# Design review: a minibinder against a DUF6129 domain

The target is a DUF6129 domain-containing protein from Gammaproteobacteria, and the sequence shown may be just one domain of it.

Target sequence: MAENAAHHDLLEIETIGRRLDKETSIDDNTLVRLKKDFSHLRFTLCSEDDTAEREPFEQYEKFDLHLLGAGSGCLGLTMDTSNYCGVVVALREEG

The site covers the target's strand R42–S47, the acidic stretch around D50 and the loop G73–L77, with L68, V88 and L91 adding nonpolar surface. The binder is a 64-residue miniprotein built from strands and a C-terminal helix.

Starting binder sequence: RRLPFAEVQRGNLRVRAFPSDDPGQGLVFIYRDGRVEAAFMAFIRAEQIDEVADNADEIRARIQ

Structure prediction before any mutation:
């Protein structure tokens, strides 16, 4: 179980991203549904410009996916798939 | 466009807070000169946004 944490975490992130990528629209109800399956993670929506050009963990057509580090106080956007506490979904502007 | 539930601008400093999936918690961004200098999750209410701005330098120091 513990030896597979990093691999499971990457698969977890990819699963979340692909589910979001399949949504016609992403809103708070989308995150509520995700939370039911990933209750150990925190989910937050923002706009892509709110991350001020910070490189996302992964880019999708309708959003960028960022990870929140699990360090003290859950600080900072991270690329570390083995130590995260949440996911920020930064919705792409289409206007 | 996702809107913050609270924000404040003080000169070159901007603080914005967005709702999260946990009640009472928000994603907080602190910007200086248009660049993110801190991003964190906190138990925060809208009336506390000014306190975050007042403590921005201390918060930045803790994450560096």
């Amino acid at each position: 179980m513990a030896e597979n944490a990093a691999h499971h975490d990457l698969l977890e992130i990819e699963t979340i991203g692909r589910r979001l990528d399949k949504e016609t629209s992403i809103d708070d109800n989308t995150l509520v549904r995700l939370k039911k399956d990933f209750s150990h993670l925190r989910f937050t929506l923002c706009s892509e410009d709110d991350t001020a050009e910070r490189e996302p963990f992964e880019q999708y057509e309708k959003f960028d996916l960022h990870l929140l580090g699990a360090g003290s106080g859950c600080l900072g956007l991270t690329m570390d798939t083995s130590n995260y506490c949440g996911v920020v979904v930064a919705l792409r502007e289409e206007g | 466009r996702r809107l913050p539930f609270a924000e404040v601008q003080r000169g070159n400093l901007r603080v914005r807070a967005f709702p999260s999936d946990d009640p009472g918690q928000g994603l907080v961004f602190i910007y200086r000169d248009g660049r993110v200098e801190a991003a964190f999750m906190a138990f925060i209410r809208a009336e506390q946004i000014d306190e975050v701005a007042d403590n921005a330098d201390e918060i930045r120091a803790r994450i560096q």

All structures and binding outcomes here are computational predictions, not assay results. Each trial makes an edit to the parent sequence, meaning the best design at that point, and is compared with it.

## The binder's third strand and helix

Trial 1 assesses Y31W, and the variant is predicted to bind about as strongly as the parent sequence. Y31, on the binder's third strand, hydrogen-bonds to the backbone of target D50 and rests against D50 and A52. The tryptophan variant cannot be placed reliably, so contacts do not explain the tie. Tyrosine stays.

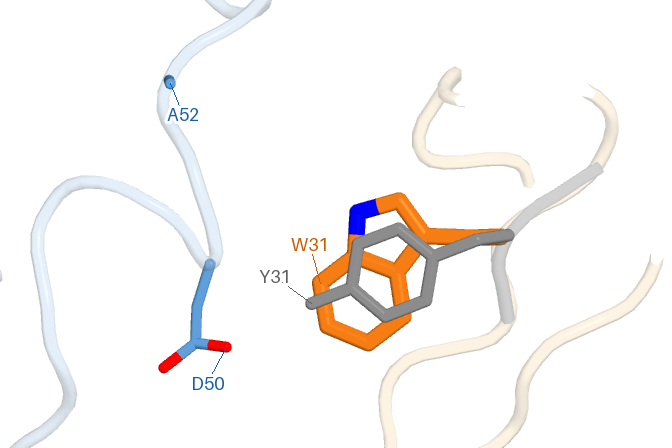
Y31W beside target D50 and A52, with the old side chain in gray, the new one in orange and target residues in blue. Throughout, dashed lines are the polar contacts of just the one model drawn; only those that persist from model to model count as bonds in the text.

In trial 2, the I63L variant is expected to bind on par with the parent sequence. I63, in the binder's helix, lies against target L75, whereas leucine only grazes C74 and L75. The looser fit has no evident cost, suggesting that this contact has some latitude. Isoleucine is retained.

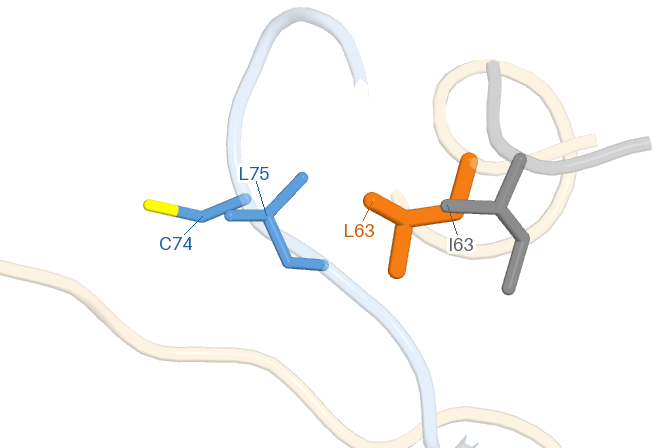
I63L beside target C74 and L75.

## The binder's N-terminal loop

Introducing R2V in trial 3 is predicted to raise binding greatly. The arginine forms a salt bridge with target D28, contacts L45 and C46, and hydrogen-bonds through its backbone to S47. Valine gives up the salt bridge, keeps the rest and adds target L91. Elsewhere, binder V36 gains a backbone hydrogen bond to target E53 and contact with R54. A compact nonpolar group appears to suit this leucine-lined patch better than a long charged one. R2V is carried forward.

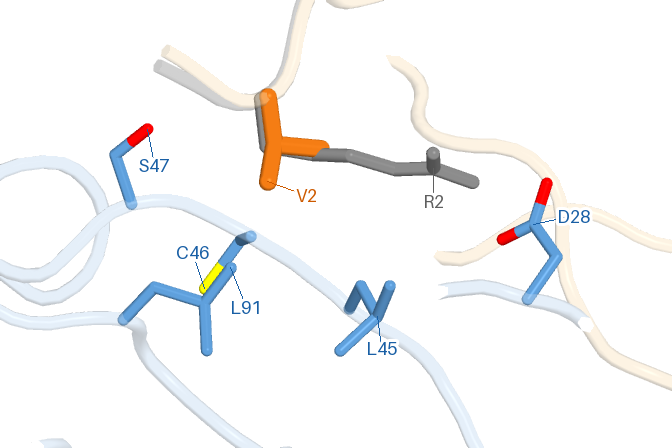
R2V with target D28, L45, C46, S47 and L91.

When you put V2Y into the binder in trial 4, predicted affinity falls sharply. Valine fits against target L45, C46 and L91, while the tyrosine variant yields no trustworthy bound arrangement. The ring may be too large for the patch, though no contacts are available to confirm this. Valine stays.

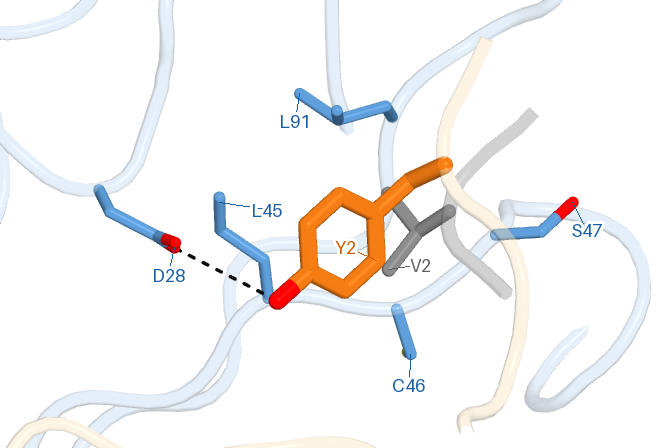
V2Y with target D28, L45, C46, S47 and L91.

## The binder's central strands and adjoining loops

In trial 5, F29M reduces modelled binding. On the binder's third strand, F29 sits against target C46 and T51, whereas methionine only brushes D50 and T51. Binder D22 also loses its salt bridge to target K35, and binder V36 its contact with target T51. A flexible chain probably supports this surface less well than a rigid ring, and the edit is dropped.

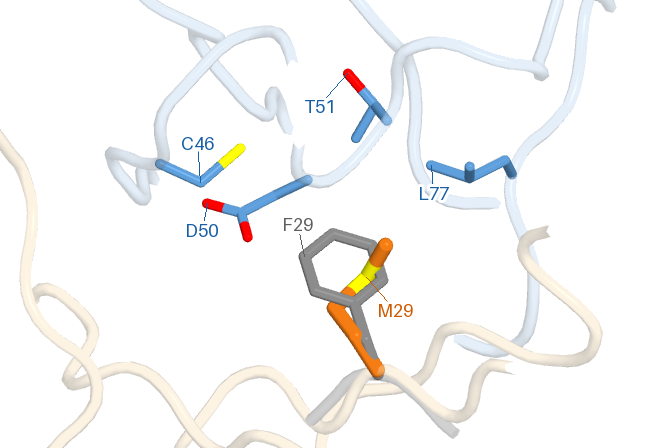
F29M with target C46, D50, T51 and L77.

Trial 6 assesses L27V, which is predicted to bind less strongly than the parent sequence. Binder L27, on the same strand, reaches target T44, L68 and V88, but the shorter valine misses V88. Binder D22 gains contact with target R42, while binder V36 loses its hydrogen bond to target E53. Leucine's extra reach seems useful in this largely nonpolar cluster, and it stays.

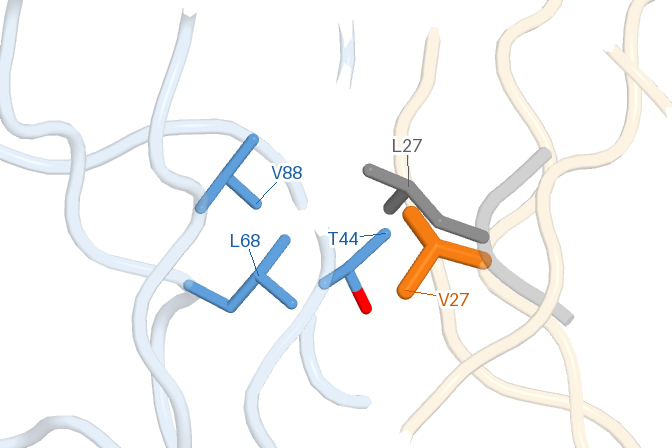
L27V with target T44, L68 and V88.

The D21S variant of trial 7 is expected to show stronger binding than the parent sequence. In this binder loop, serine preserves aspartate's contacts with target K35 and F43, including the hydrogen bonds to the F43 backbone. It gives up the K35 salt bridge and contact with target R42, against which binder D22 now rests. The position seems to depend more on hydrogen bonding than on charge, and a small neutral residue may let its neighbor settle better. D21S is carried forward.

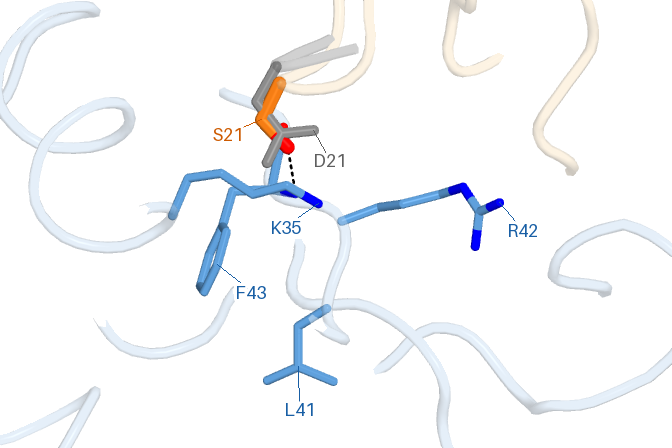
D21S with target K35, L41, R42 and F43.

Introducing G34I in trial 8 is predicted to lower binding severely. Binder G34, in the loop between the third and fourth strands, makes only glancing contact with target A52, and the variant's placement is uncertain. Isoleucine may crowd the target or resist a turn geometry that glycine adopts easily. Glycine stays.

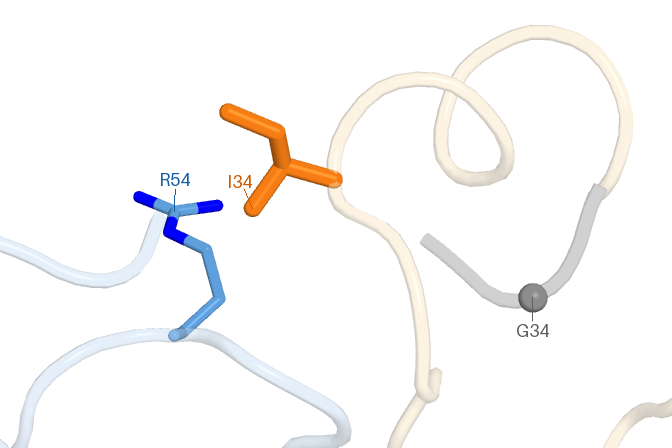
G34I near target R54, with the variant laid onto the pose of the parent sequence.

When you put F18N into the binder in trial 9, computed affinity falls steeply. On the binder's second strand, F18 covers target C46 and D50, whereas asparagine merely skims these, T44 and L45. Binder P19 and F29 gain contacts, but binder R1, V2 and V36 lose links to target E93, S47 and R54, respectively. A small polar amide probably cannot replace the ring's broad surface. The edit is dropped.

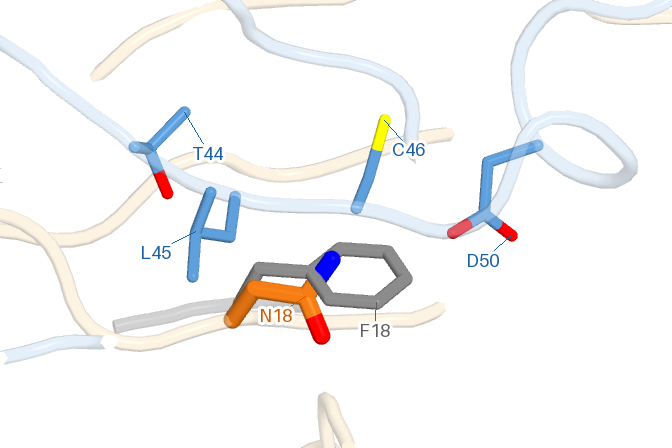
F18N with target T44, L45, C46 and D50.

In trial 10, R16K boosts predicted binding. From the binder's second strand, both arginine and lysine form a salt bridge with target D50, so the contacts do not explain the gain. Lysine's smaller charged tip may simply be easier to accommodate. R16K is carried forward.

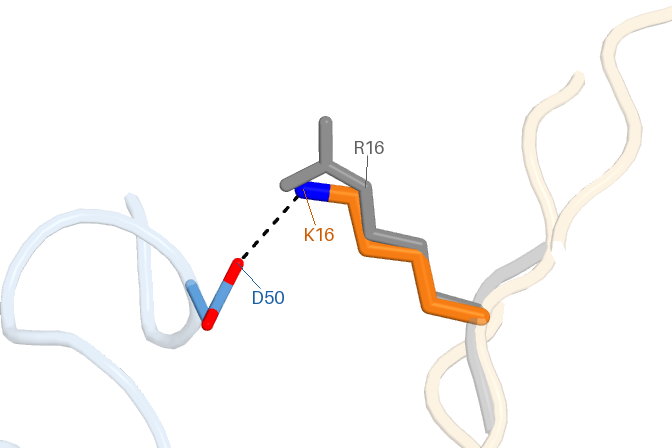
R16K beside target D50.

Trial 11 assesses F29D, and the variant is predicted to bind far less strongly than the parent sequence. In the current parent, binder F29 only lightly meets target D50, T51 and L77, and the aspartate variant has no dependable placement. A negative charge near target D50 is plausibly unfavorable. Since methionine also fares poorly, the ring may additionally help hold the binder's sheet in shape. Phenylalanine stays.

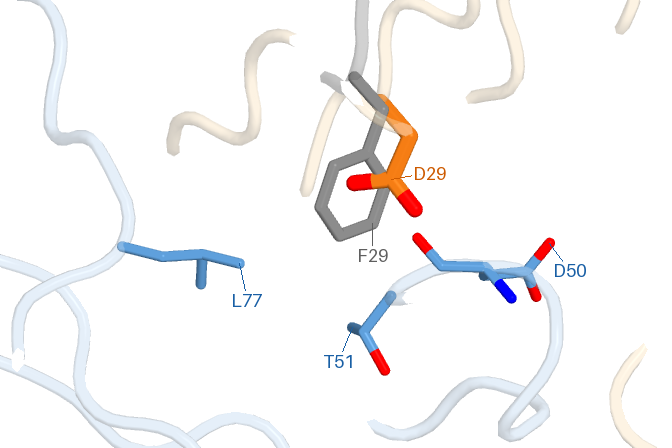
F29D with target D50, T51 and L77.

## The binder's N-terminus and the breadth of its sheet

The R1Y variant of trial 12 is expected to show much weaker binding than the parent sequence. The binder's first residue forms a salt bridge with target E93, while tyrosine scarcely reaches S47 and E93. Losing the charge pair without gaining real packing is the likely cause. Arginine is retained.

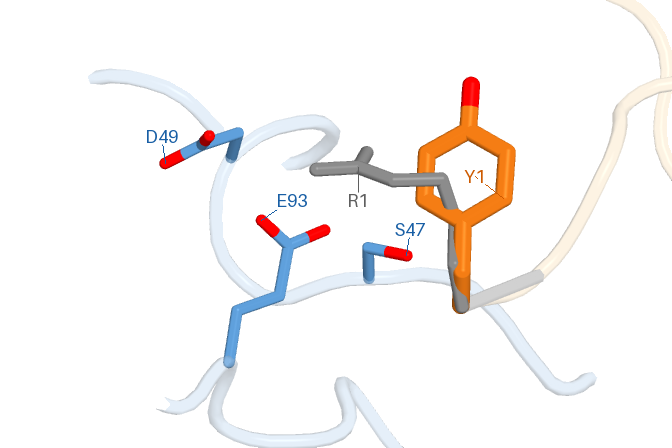
R1Y with target S47, D49 and E93.

Introducing A39F in trial 13 is predicted to lower binding greatly. A39, on the binder's fourth strand, lies against target G76, and their backbones hydrogen-bond. Phenylalanine loses both interactions and leans on target L75 instead. Binder Y31, R35 and V36 also lose contact with target A52, E53 and T51, respectively. The bulky ring probably pushes the strand away from its partner, and the edit is dropped.

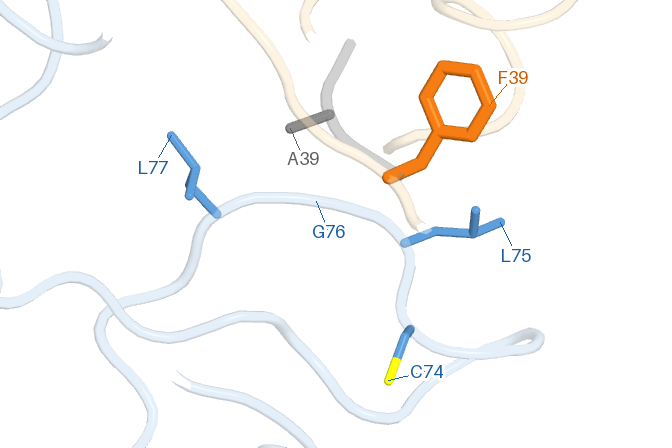
A39F with target C74, L75, G76 and L77.

When you put V2T into the binder in trial 14, modelled affinity falls sharply. Threonine keeps the contacts with target L45 and C46 and the backbone hydrogen bond to S47, but loses L91. Binder V36 also loses its hydrogen bond to target E53. Threonine is nearly valine's shape, with a hydroxyl replacing a methyl, so the result suggests that this patch needs nonpolar character as well as the right size. Valine stays.

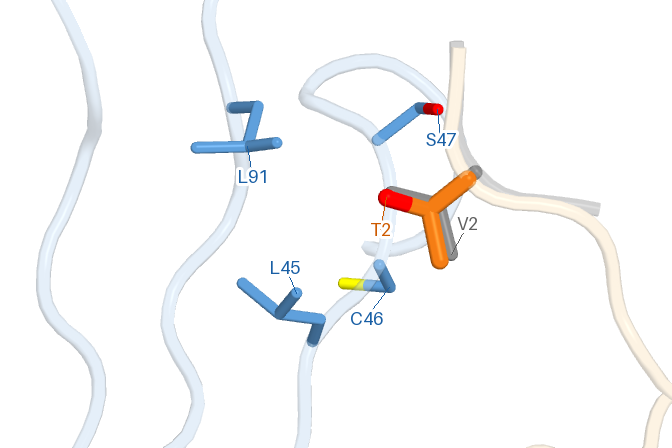
V2T with target L45, C46, S47 and L91.

In trial 15, Y31W strongly reduces predicted binding. Tryptophan keeps tyrosine's hydrogen bond and packing with target D50 but loses A52, while binder R35 and V36 part from target E53 and T51. The larger ring may disturb the adjacent strand. The same edit is about neutral in trial 1, so its cost appears to depend on the rest of the interface. Tyrosine stays.

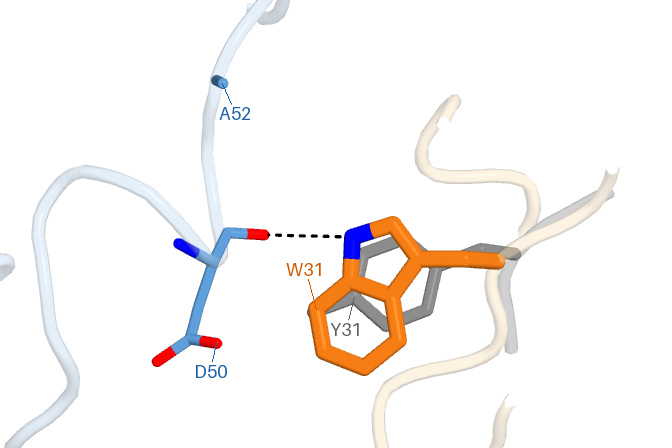
Y31W beside target D50 and A52.

Trial 16 assesses A39V, which is predicted to bind more strongly than the parent sequence. Valine preserves the backbone hydrogen bond with target G76 and shifts its packing from G76 to L77, although binder V36 loses target T51 and binder M41 loses target L68. Unlike phenylalanine, valine seems to add nonpolar surface while letting the backbones stay paired. A39V is carried forward.

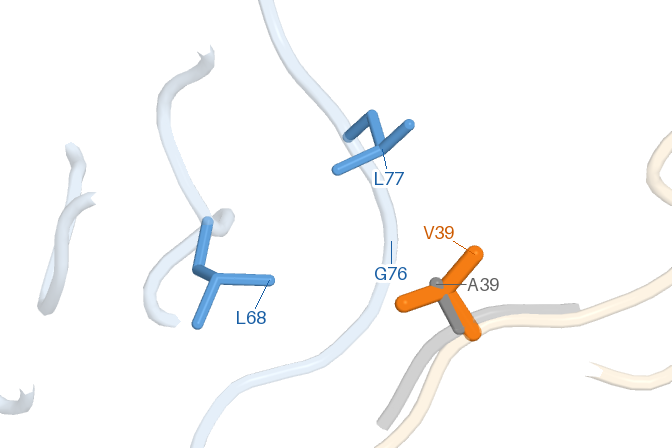
A39V with target L68, G76 and L77.

The K16D variant of trial 17 is expected to bind far more weakly than the parent sequence. Lysine's salt bridge with target D50 gives way to like charges at close range. Binder Y31 also loses its packing against target D50 and A52, and binder R35 against target E53. Repulsion is the likely cause, consistent with both arginine and lysine pairing with D50. Lysine stays.

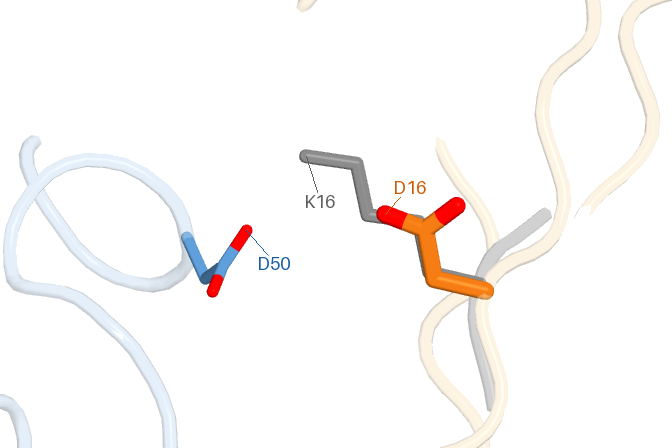
K16D beside target D50.

Introducing F18M in trial 18 is predicted to lower binding severely. Methionine retains the ring's contact with target C46 but not D50, and binder M41 regains target L68 without making up the loss. Together with F18N, this suggests that the second strand needs a broad, flat side chain here and that hydrophobicity alone is insufficient. Phenylalanine stays.

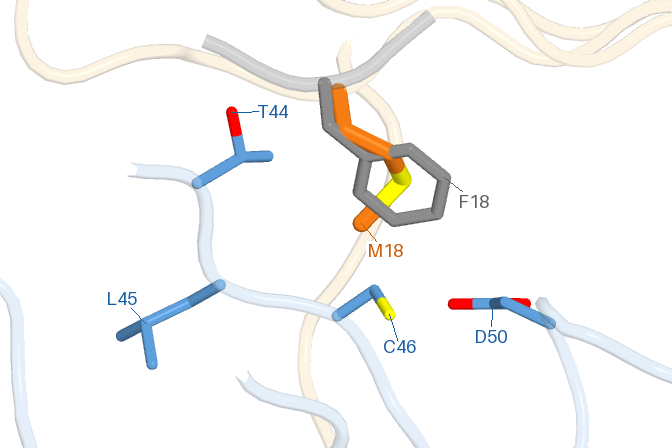
F18M with target T44, L45, C46 and D50.

## The whole interface

The best design overall is R2V + R16K + D21S + A39V, which is predicted to bind far more strongly than the starting binder and has a confidently modelled interface.

Final binder sequence: RVLPFAEVQRGNLRVKAFPSSDPGQGLVFIYRDGRVEAVFMAFIRAEQIDEVADNADEIRARIQ

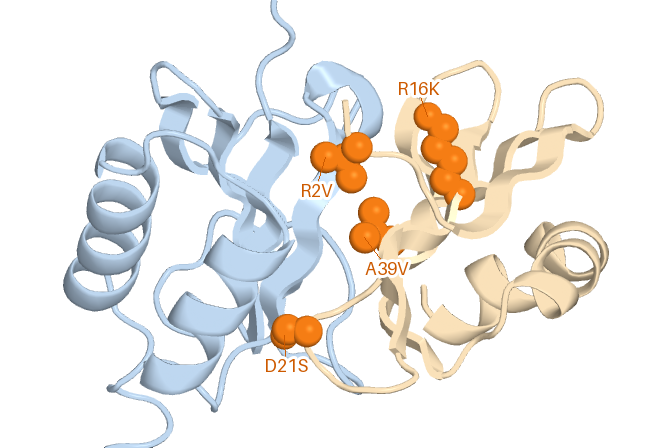
The whole final complex, with the target in pale blue, the binder in pale orange and the side chains of R2V + R16K + D21S + A39V as orange spheres.

The predictions favor nonpolar side chains closely matched in size to their surroundings. Valine suits binder position 2, against target L45, C46 and L91, and binder position 39, against target L77. Binder L27 supplies the reach to target V88. Binder F18, F29 and Y31 lay aromatic rings over the target's C46–A52 stretch, while binder position 63 accepts isoleucine or leucine.

They also favor positive charge facing the target's acids, with binder R1 at target D49 and E93 and binder K16 at target D50. Small, neutral S21 in the binder hydrogen-bonds to the target's F43 backbone, leaving binder D22 to pair with target K35 and R42. Binder V36, V39 and M41 make backbone hydrogen bonds to target E53, G76 and C74, respectively, although binder positions 22, 36 and 41 are untested by edits.

In the binder, the predictions argue against acids at 16 or 29, a polar or bulky residue at 2, and oversized rings at 31 or 39. They likewise disfavor shortening L27, replacing G34 with a large branched residue, and giving up the charge of R1 or the rings of F18 and F29.